Mutating an antibody Fv against ribosome-binding factor A

The target was ribosome-binding factor A from Helicobacter pylori: MNAHKERLESNLLELLQEALASLNDGELNSLSVTKVECSKGKHHAYVFVLSSDHKILSKLKKAEGLIRQFVLQASGWFKCPKLSFVLDNSLEKQLRLDAIFNEIAKGKGND

The starting Fv, numbered sequentially along each chain, was: VH: QVQLLQSGAELVRPGSSVKISCKASGYTFTNYYIHWVKQRPGQGLEWIGQIFPGSGSAHYNGNFRDKATLTADKSSSTAYMHLSSLTSEDSAVYFCARPTVTKGYTAYWGQGTLVTVSA VL: DIQMTQSPASLSVSVGETVTITCRASENIDDELIWYQQKQGKSPQLLVYAADKLADGVPSRFSGSGSGTQYSLKINSLQSEDFGSYYCQHHSFEDSTFGAGTKLEIK

Predicted structure:
Amino acid sequence: MNAHKERLESNLLELLQEALASLNDGELNSLSVTKVECSKGKHHAYVFVLSSDHKILSKLKKAEGLIRQFVLQASGWFKCPKLSFVLDNSLEKQLRLDAIFNEIAKGKGND
Amino acid sequence: QVQLLQSGAELVRPGSSVKISCKASGYTFTNYYIHWVKQRPGQGLEWIGQIFPGSGSAHYNGNFRDKATLTADKSSSTAYMHLSSLTSEDSAVYFCARPTVTKGYTAYWGQGTLVTVSA
Amino acid sequence: DIQMTQSPASLSVSVGETVTITCRASENIDDELIWYQQKQGKSPQLLVYAADKLADGVPSRFSGSGSGTQYSLKINSLQSEDFGSYYCQHHSFEDSTFGAGTKLEIK
């Protein structure tokens, strides 16, 4: 992965986080962007948001125009990639693993 | 209307430092990058770096990484550039600018700040 | 880092002539290029963005062209107010690079 792609993804992540925070929707304006993965040069990006609620994907898709407008206005960048929003449920997975390990430890201790 | 008003001219000695301000008005300061540009007398334009005031995150031209530090004060809507270890090579006009795209690209520029480094 | 090679460094021409200024990028910059005009003692003024899009209020005698690594600014039928310095700029979110500039002088 080249350094230019990493800087693009990092700067876009920062801008997308600010763009979400600027929305008037309480569910959307509290989301955390955990990863941005650009593809096709600068034409498309996957945007990973920390959530297990699939309903927010349709809300994000409806808000895509406003989000992209914020990126262009904030950066002066001539191009903003098309955005595909993806749920990042890594926190939920980690909490499940912790719960499983806690149950194993309790069972082992009872043994 | 959008305005970027820069601090006045500076006359400083080699080895010292200087801090230049760029006061923004007419827009939401925290939502736009501010760029800094150097122009030595009779020379071309040179990009120094950019800052996003909403997060305070800054990125620099490699030639300026050890020379310039960009900061922003949200409460006063003012961006700052600190220049350290000044030499005669730092004598220049310094501009701040706020690029944006709405229906098309535009950029608002400060009036420039002359820094003269003289023994 | 991307290098921008702008030519010529200076040009002495008469009102009514047609001028072409060029910028070459060290790698493909995908039309992420701006042209500025700067008068002595003034801030840069936008002429062209995204390689070929004319900024609002800029006379149609100015035009930008090019793609990939080679870009040009053309000024048809020069007017007296067109004398000054011209800069290309590669503009992206991760860095920015100006060409060295072209000083356009009256002959």

All structures and effects on binding were computed, not measured.

The first mutant had threonine in place of VH Tyr33, phenylalanine in place of VH Tyr105 and alanine in place of VL Leu33. The old residues had, respectively, contacted target Leu15, Ala74 and Ser75, rested on Gly76 and Phe78, and grazed Phe78. The predicted interaction was far weaker than for the parent, the best design so far. No reliable pose emerged, leaving the cause unclear.

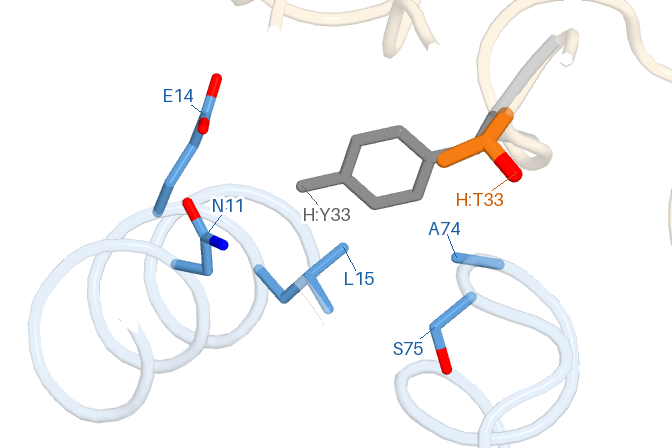
Threonine (orange) in place of VH Tyr33 (gray), overlaid on the parent's pose near target Leu15, Ala74 and Ser75 (blue). Only one of the repeated predictions is pictured each time, with dashes for its possible hydrogen bonds; the text goes by what most predictions agree on, which may be fewer bonds.

Next came proline in place of VH Ser57, alanine in place of VL Ser92 and arginine in place of VL Phe93. The serines had brushed target Glu14 and Lys42, respectively, while the phenylalanine lay against Leu8, Asn11 and Trp77. This was predicted to be a much poorer binder. Its pose was uncertain, but a charge among hydrophobic neighbours may have contributed.

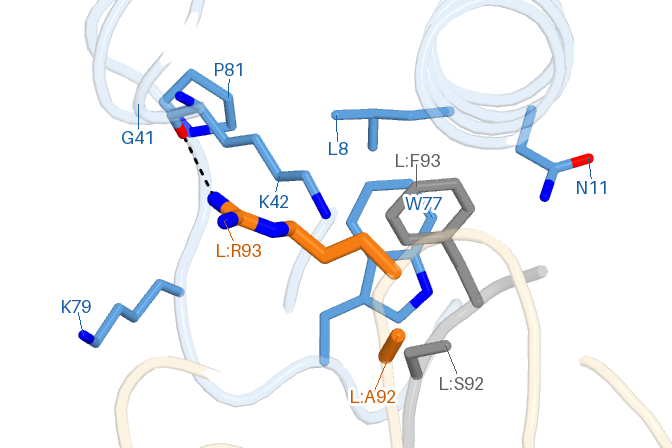
VL Arg93 and Ala92 in place of phenylalanine and serine, near target Leu8, Lys42 and Trp77.

Another mutant put leucine in place of VH Thr100, asparagine in place of VH Val101 and tryptophan in place of VL Phe93. The VH pair had hydrogen-bonded to the target backbone around Leu72 and Gln73, and the phenylalanine had met Leu8, Asn11 and Trp77. The Fv was expected to bind far less avidly. It could not be placed confidently, and no single mutation could be blamed.

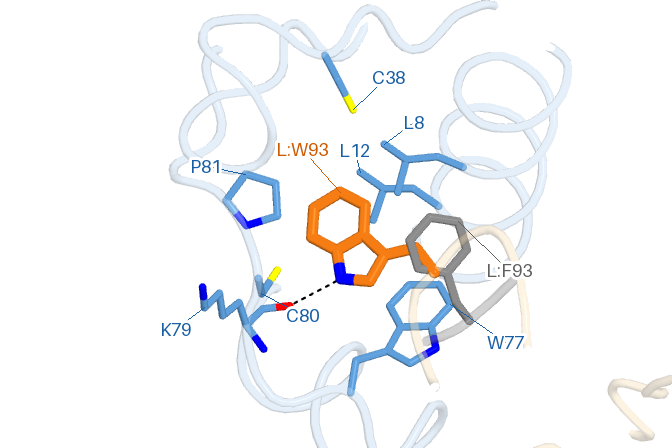
Tryptophan in place of VL Phe93, near target Leu8, Leu12 and Trp77.

Lysine was tried alone in place of VH Tyr105, which had rested on target Gly76 and Phe78. There was reason to expect much weaker binding. No dependable pose was found, but a flexible, charged chain probably substituted poorly for a ring against target Phe78.

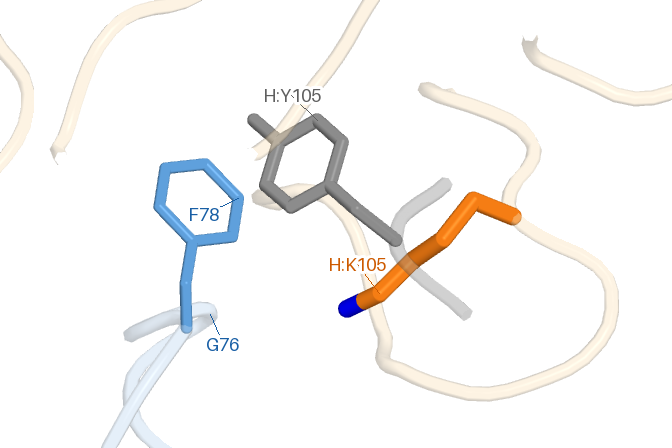
Lysine in place of VH Tyr105, near target Gly76 and Phe78.

Asparagine went in place of VH Thr100, which had hydrogen-bonded to the backbone of target Gln73. This made the modelled interaction far weaker. That bond vanished, as did the backbone bonds from VH Val101 to target Leu72 and Gln73, although VH Tyr32 gained a bond to Gln73. The threonine probably held its loop in register with the target.

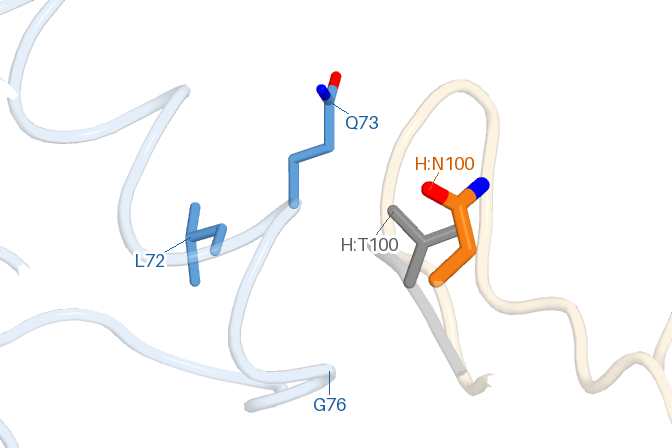
Asparagine in place of VH Thr100, near target Leu72, Gln73 and Gly76.

The next mutant had leucine in place of VL Tyr49, a framework residue against target Phe78, and glutamate in place of VL Asp95, which had grazed target His4. It was computed to be a much poorer binder. No trustworthy pose resulted, so lost aromatic packing was only a possible explanation.

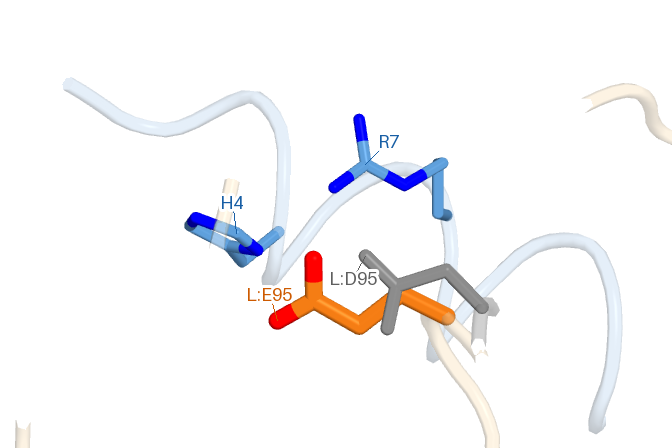
Glutamate in place of VL Asp95, near target His4 and Arg7.

Arginine was put in place of VH Ser57, which had scarcely reached target Glu14. The Fv was predicted to bind more avidly, and it became the parent. The arginine lay against Glu14, its length and positive charge presumably suiting that acidic residue.

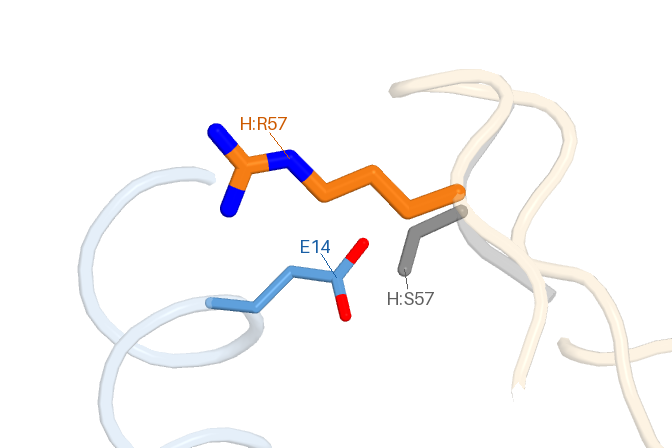
Arginine in place of VH Ser57, near target Glu14.

Leucines then went in place of VH Phe29, which had no stable target contact, and VL Phe93, which in this parent sat among target Leu8, Leu12, Leu15, Val71, Ser75 and Trp77. There was reason to expect stronger binding, and both were carried forward. VL Leu93 kept the contacts with the leucines and Trp77, and a backbone hydrogen bond to target Asn11, while VH Leu29 made no lasting contact. Leucine may have fitted the hydrophobic patch better, but neither mutation was tested alone.

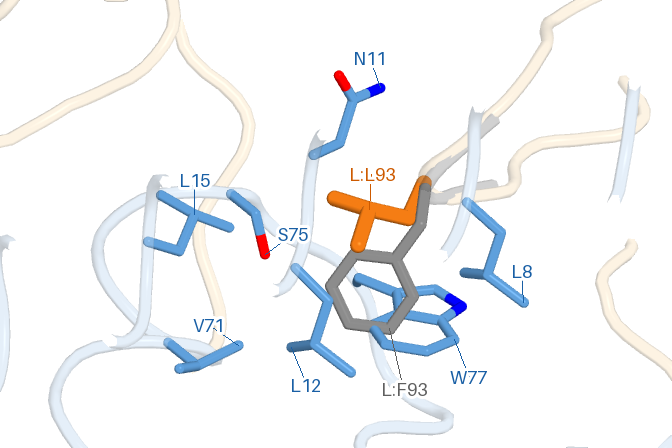
Leucine in place of VL Phe93, near target Leu8, Leu12, Leu15 and Trp77.

Aspartate in place of VH Tyr32 was paired with lysine in place of VH Arg57. The tyrosine had leaned on target Gln73, and the arginine now bonded to Ser10 and formed a salt bridge with Glu14. The predicted interaction became far weaker. Lysine kept the salt bridge but not the Ser10 bond, and aspartate hardly reached Gln73. Either loss could have mattered.

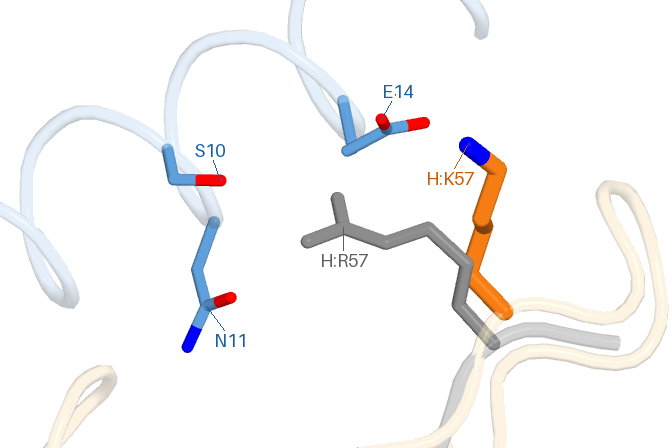
Lysine in place of VH Arg57, near target Ser10 and Glu14.

Arginine was tried in place of VH Tyr33, which had packed against target Leu15 and Ser75 and shared a backbone hydrogen bond with Ala74. The prediction was a much poorer binder. The arginine formed salt bridges with target Glu14 and Glu18, but the pose shifted and VH Phe52 left Glu14 and Leu15. The new charge pairs apparently could not repay the lost packing.

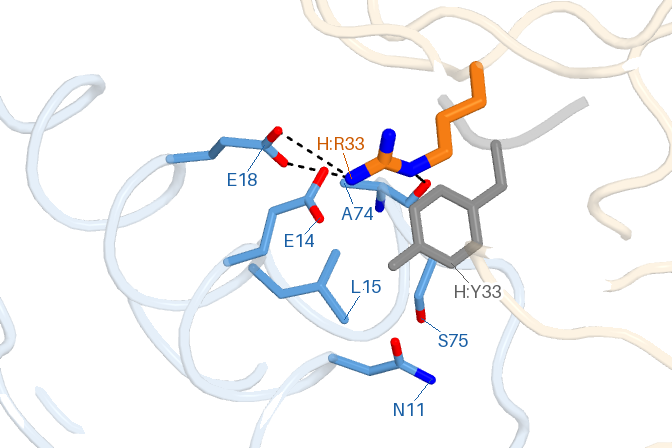
Arginine in place of VH Tyr33, near target Glu14, Leu15, Glu18 and Ala74.

Next were leucine in place of VH Thr102, which had touched target Gln73, and glycine in place of VH Tyr105, which had covered Gly76 and Phe78. The Fv was expected to bind far less avidly. The leucine reached target Leu72 and Phe78, but glycine made no steady contact, and the loop lost hydrogen bonds to the target backbone. Removing the ring was a plausible cause.

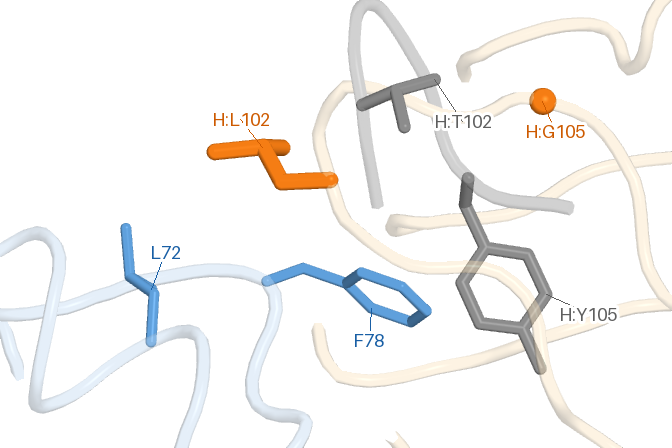
VH Leu102 and Gly105 in place of threonine and tyrosine, near target Leu72 and Phe78, with the parent overlaid on the new pose.

Glutamine went in place of VL Asp95, which had lightly touched target His4 and Arg7. There was reason to expect much weaker binding. Glutamine grazed only His4, and packing by VH Phe52 and VL Glu32 diminished. The negative charge near target Arg7 may have mattered, though such faint contacts did not explain so large an effect.

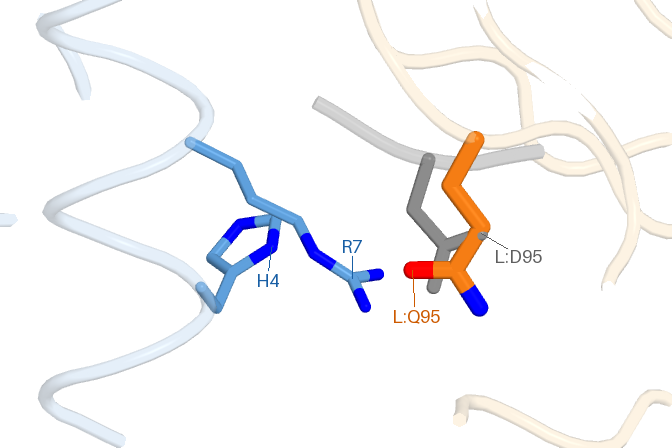
Glutamine in place of VL Asp95, near target His4 and Arg7.

Another mutant had tyrosine in place of VH Phe52, isoleucine in place of VH Gly54 and serine in place of VH Arg57. The phenylalanine had lain on target Glu14, Leu15 and Glu18, the glycine had lacked stable contact, and the arginine had engaged Ser10 and Glu14. The computed interaction was stronger, and this mutant became the parent. Tyrosine kept the ring's contacts, isoleucine added packing on Glu18, and serine hydrogen-bonded to Glu14. Broader coverage of this helix may have outweighed the lost salt bridge, though the mutations were not separated.

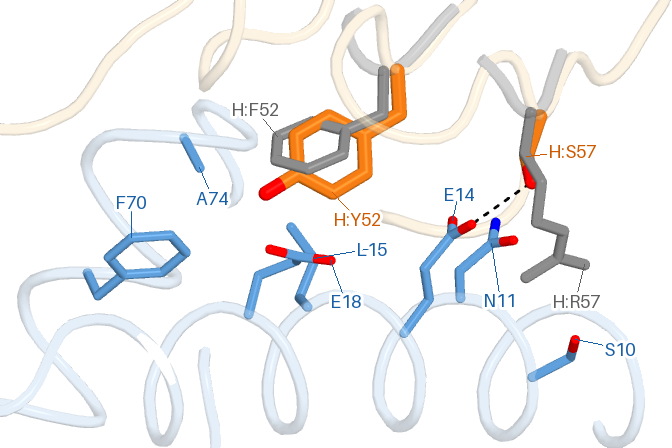
VH Tyr52 and Ser57 in place of phenylalanine and arginine, near target Ser10, Glu14, Leu15 and Glu18.

Phenylalanines then went in place of VH Tyr52 and VL His91, with glutamate in place of VL Asp95. The tyrosine had covered target Glu14, Leu15 and Glu18, the histidine had bonded to the Gly76 backbone and touched Phe78, and the aspartate now held His4 and Arg7. The result was predicted to be a roughly equivalent binder, so the parent stayed. Both rings preserved the packing, perhaps offsetting the loss of the Gly76 bond and the Arg7 salt bridge.

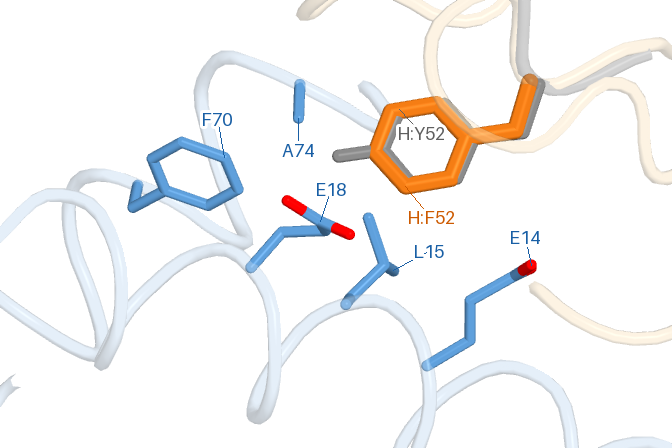
Phenylalanine in place of VH Tyr52, near target Glu14, Leu15 and Glu18.

Isoleucine in place of VH Tyr105 came with methionine in place of VL Leu93 and tyrosine in place of VL Glu94. The old residues had, respectively, covered target Gly76 and Phe78, occupied the patch around Leu12, and formed a salt bridge with Lys42. The Fv was expected to bind far less avidly. Isoleucine made no stable contact, methionine lost target Leu15 while reaching Pro81, and tyrosine touched Lys42 without pairing charges. Any of these could have contributed.

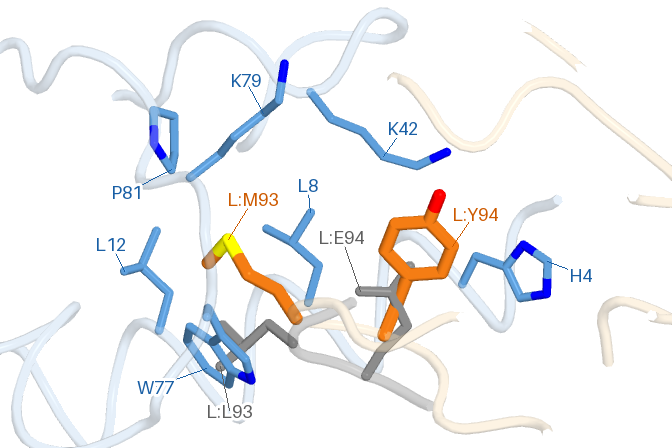
VL Met93 and Tyr94 in place of leucine and glutamate, near target Leu8, Lys42 and Trp77.

Glycine in place of VH Tyr52 was combined with arginine in place of VH Pro99. The tyrosine had spanned target Glu14, Leu15 and Glu18, and the proline had touched Gly76. There was reason to expect much weaker binding. Arginine gained a backbone bond to Gly76, but glycine lost the ring's contacts and VH Ser55 and Ser57 loosened their hold on target Glu14, suggesting that the ring had supported its loop.

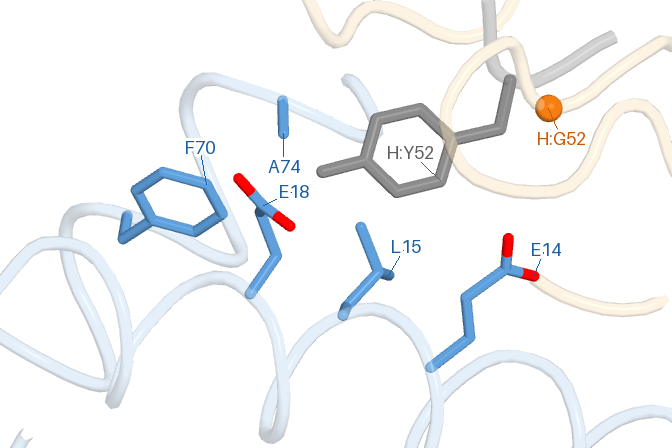
Glycine in place of VH Tyr52, near target Glu14, Leu15 and Glu18.

The best design carried VH Leu29, Tyr52 and Ile54 with VL Leu93, and was predicted to bind far better than the starting Fv: VH: QVQLLQSGAELVRPGSSVKISCKASGYTLTNYYIHWVKQRPGQGLEWIGQIYPISGSAHYNGNFRDKATLTADKSSSTAYMHLSSLTSEDSAVYFCARPTVTKGYTAYWGQGTLVTVSA VL: DIQMTQSPASLSVSVGETVTITCRASENIDDELIWYQQKQGKSPQLLVYAADKLADGVPSRFSGSGSGTQYSLKINSLQSEDFGSYYCQHHSLEDSTFGAGTKLEIK

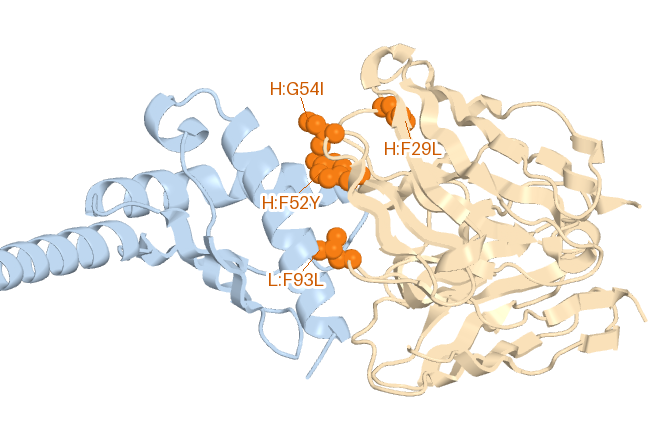
The final complex, with the target pale blue, the Fv pale orange and side chains differing from the start as orange spheres.

Along the target helix bearing Glu14, Leu15 and Glu18, the predictions favored VH Tyr33 and an aromatic ring at VH 52, with either VH Arg57 or, better, the combination of VH Tyr52, Ile54 and Ser57. From target Leu72 to Phe78, they favored VH Thr100 and Val101 for hydrogen bonds to the backbone, and rings at VH 105, VL 49 and VL 91 around Phe78. They also favored leucine at VL 93 for the hydrophobic patch by target Trp77, and acidic residues at VL 94 and 95 near target Lys42 and Arg7.

Many of these preferences rested on combined mutations. The clearest things to avoid came from single ones: a positive charge in place of VH Tyr33 or Tyr105, and an amide in place of VH Thr100 or VL Asp95.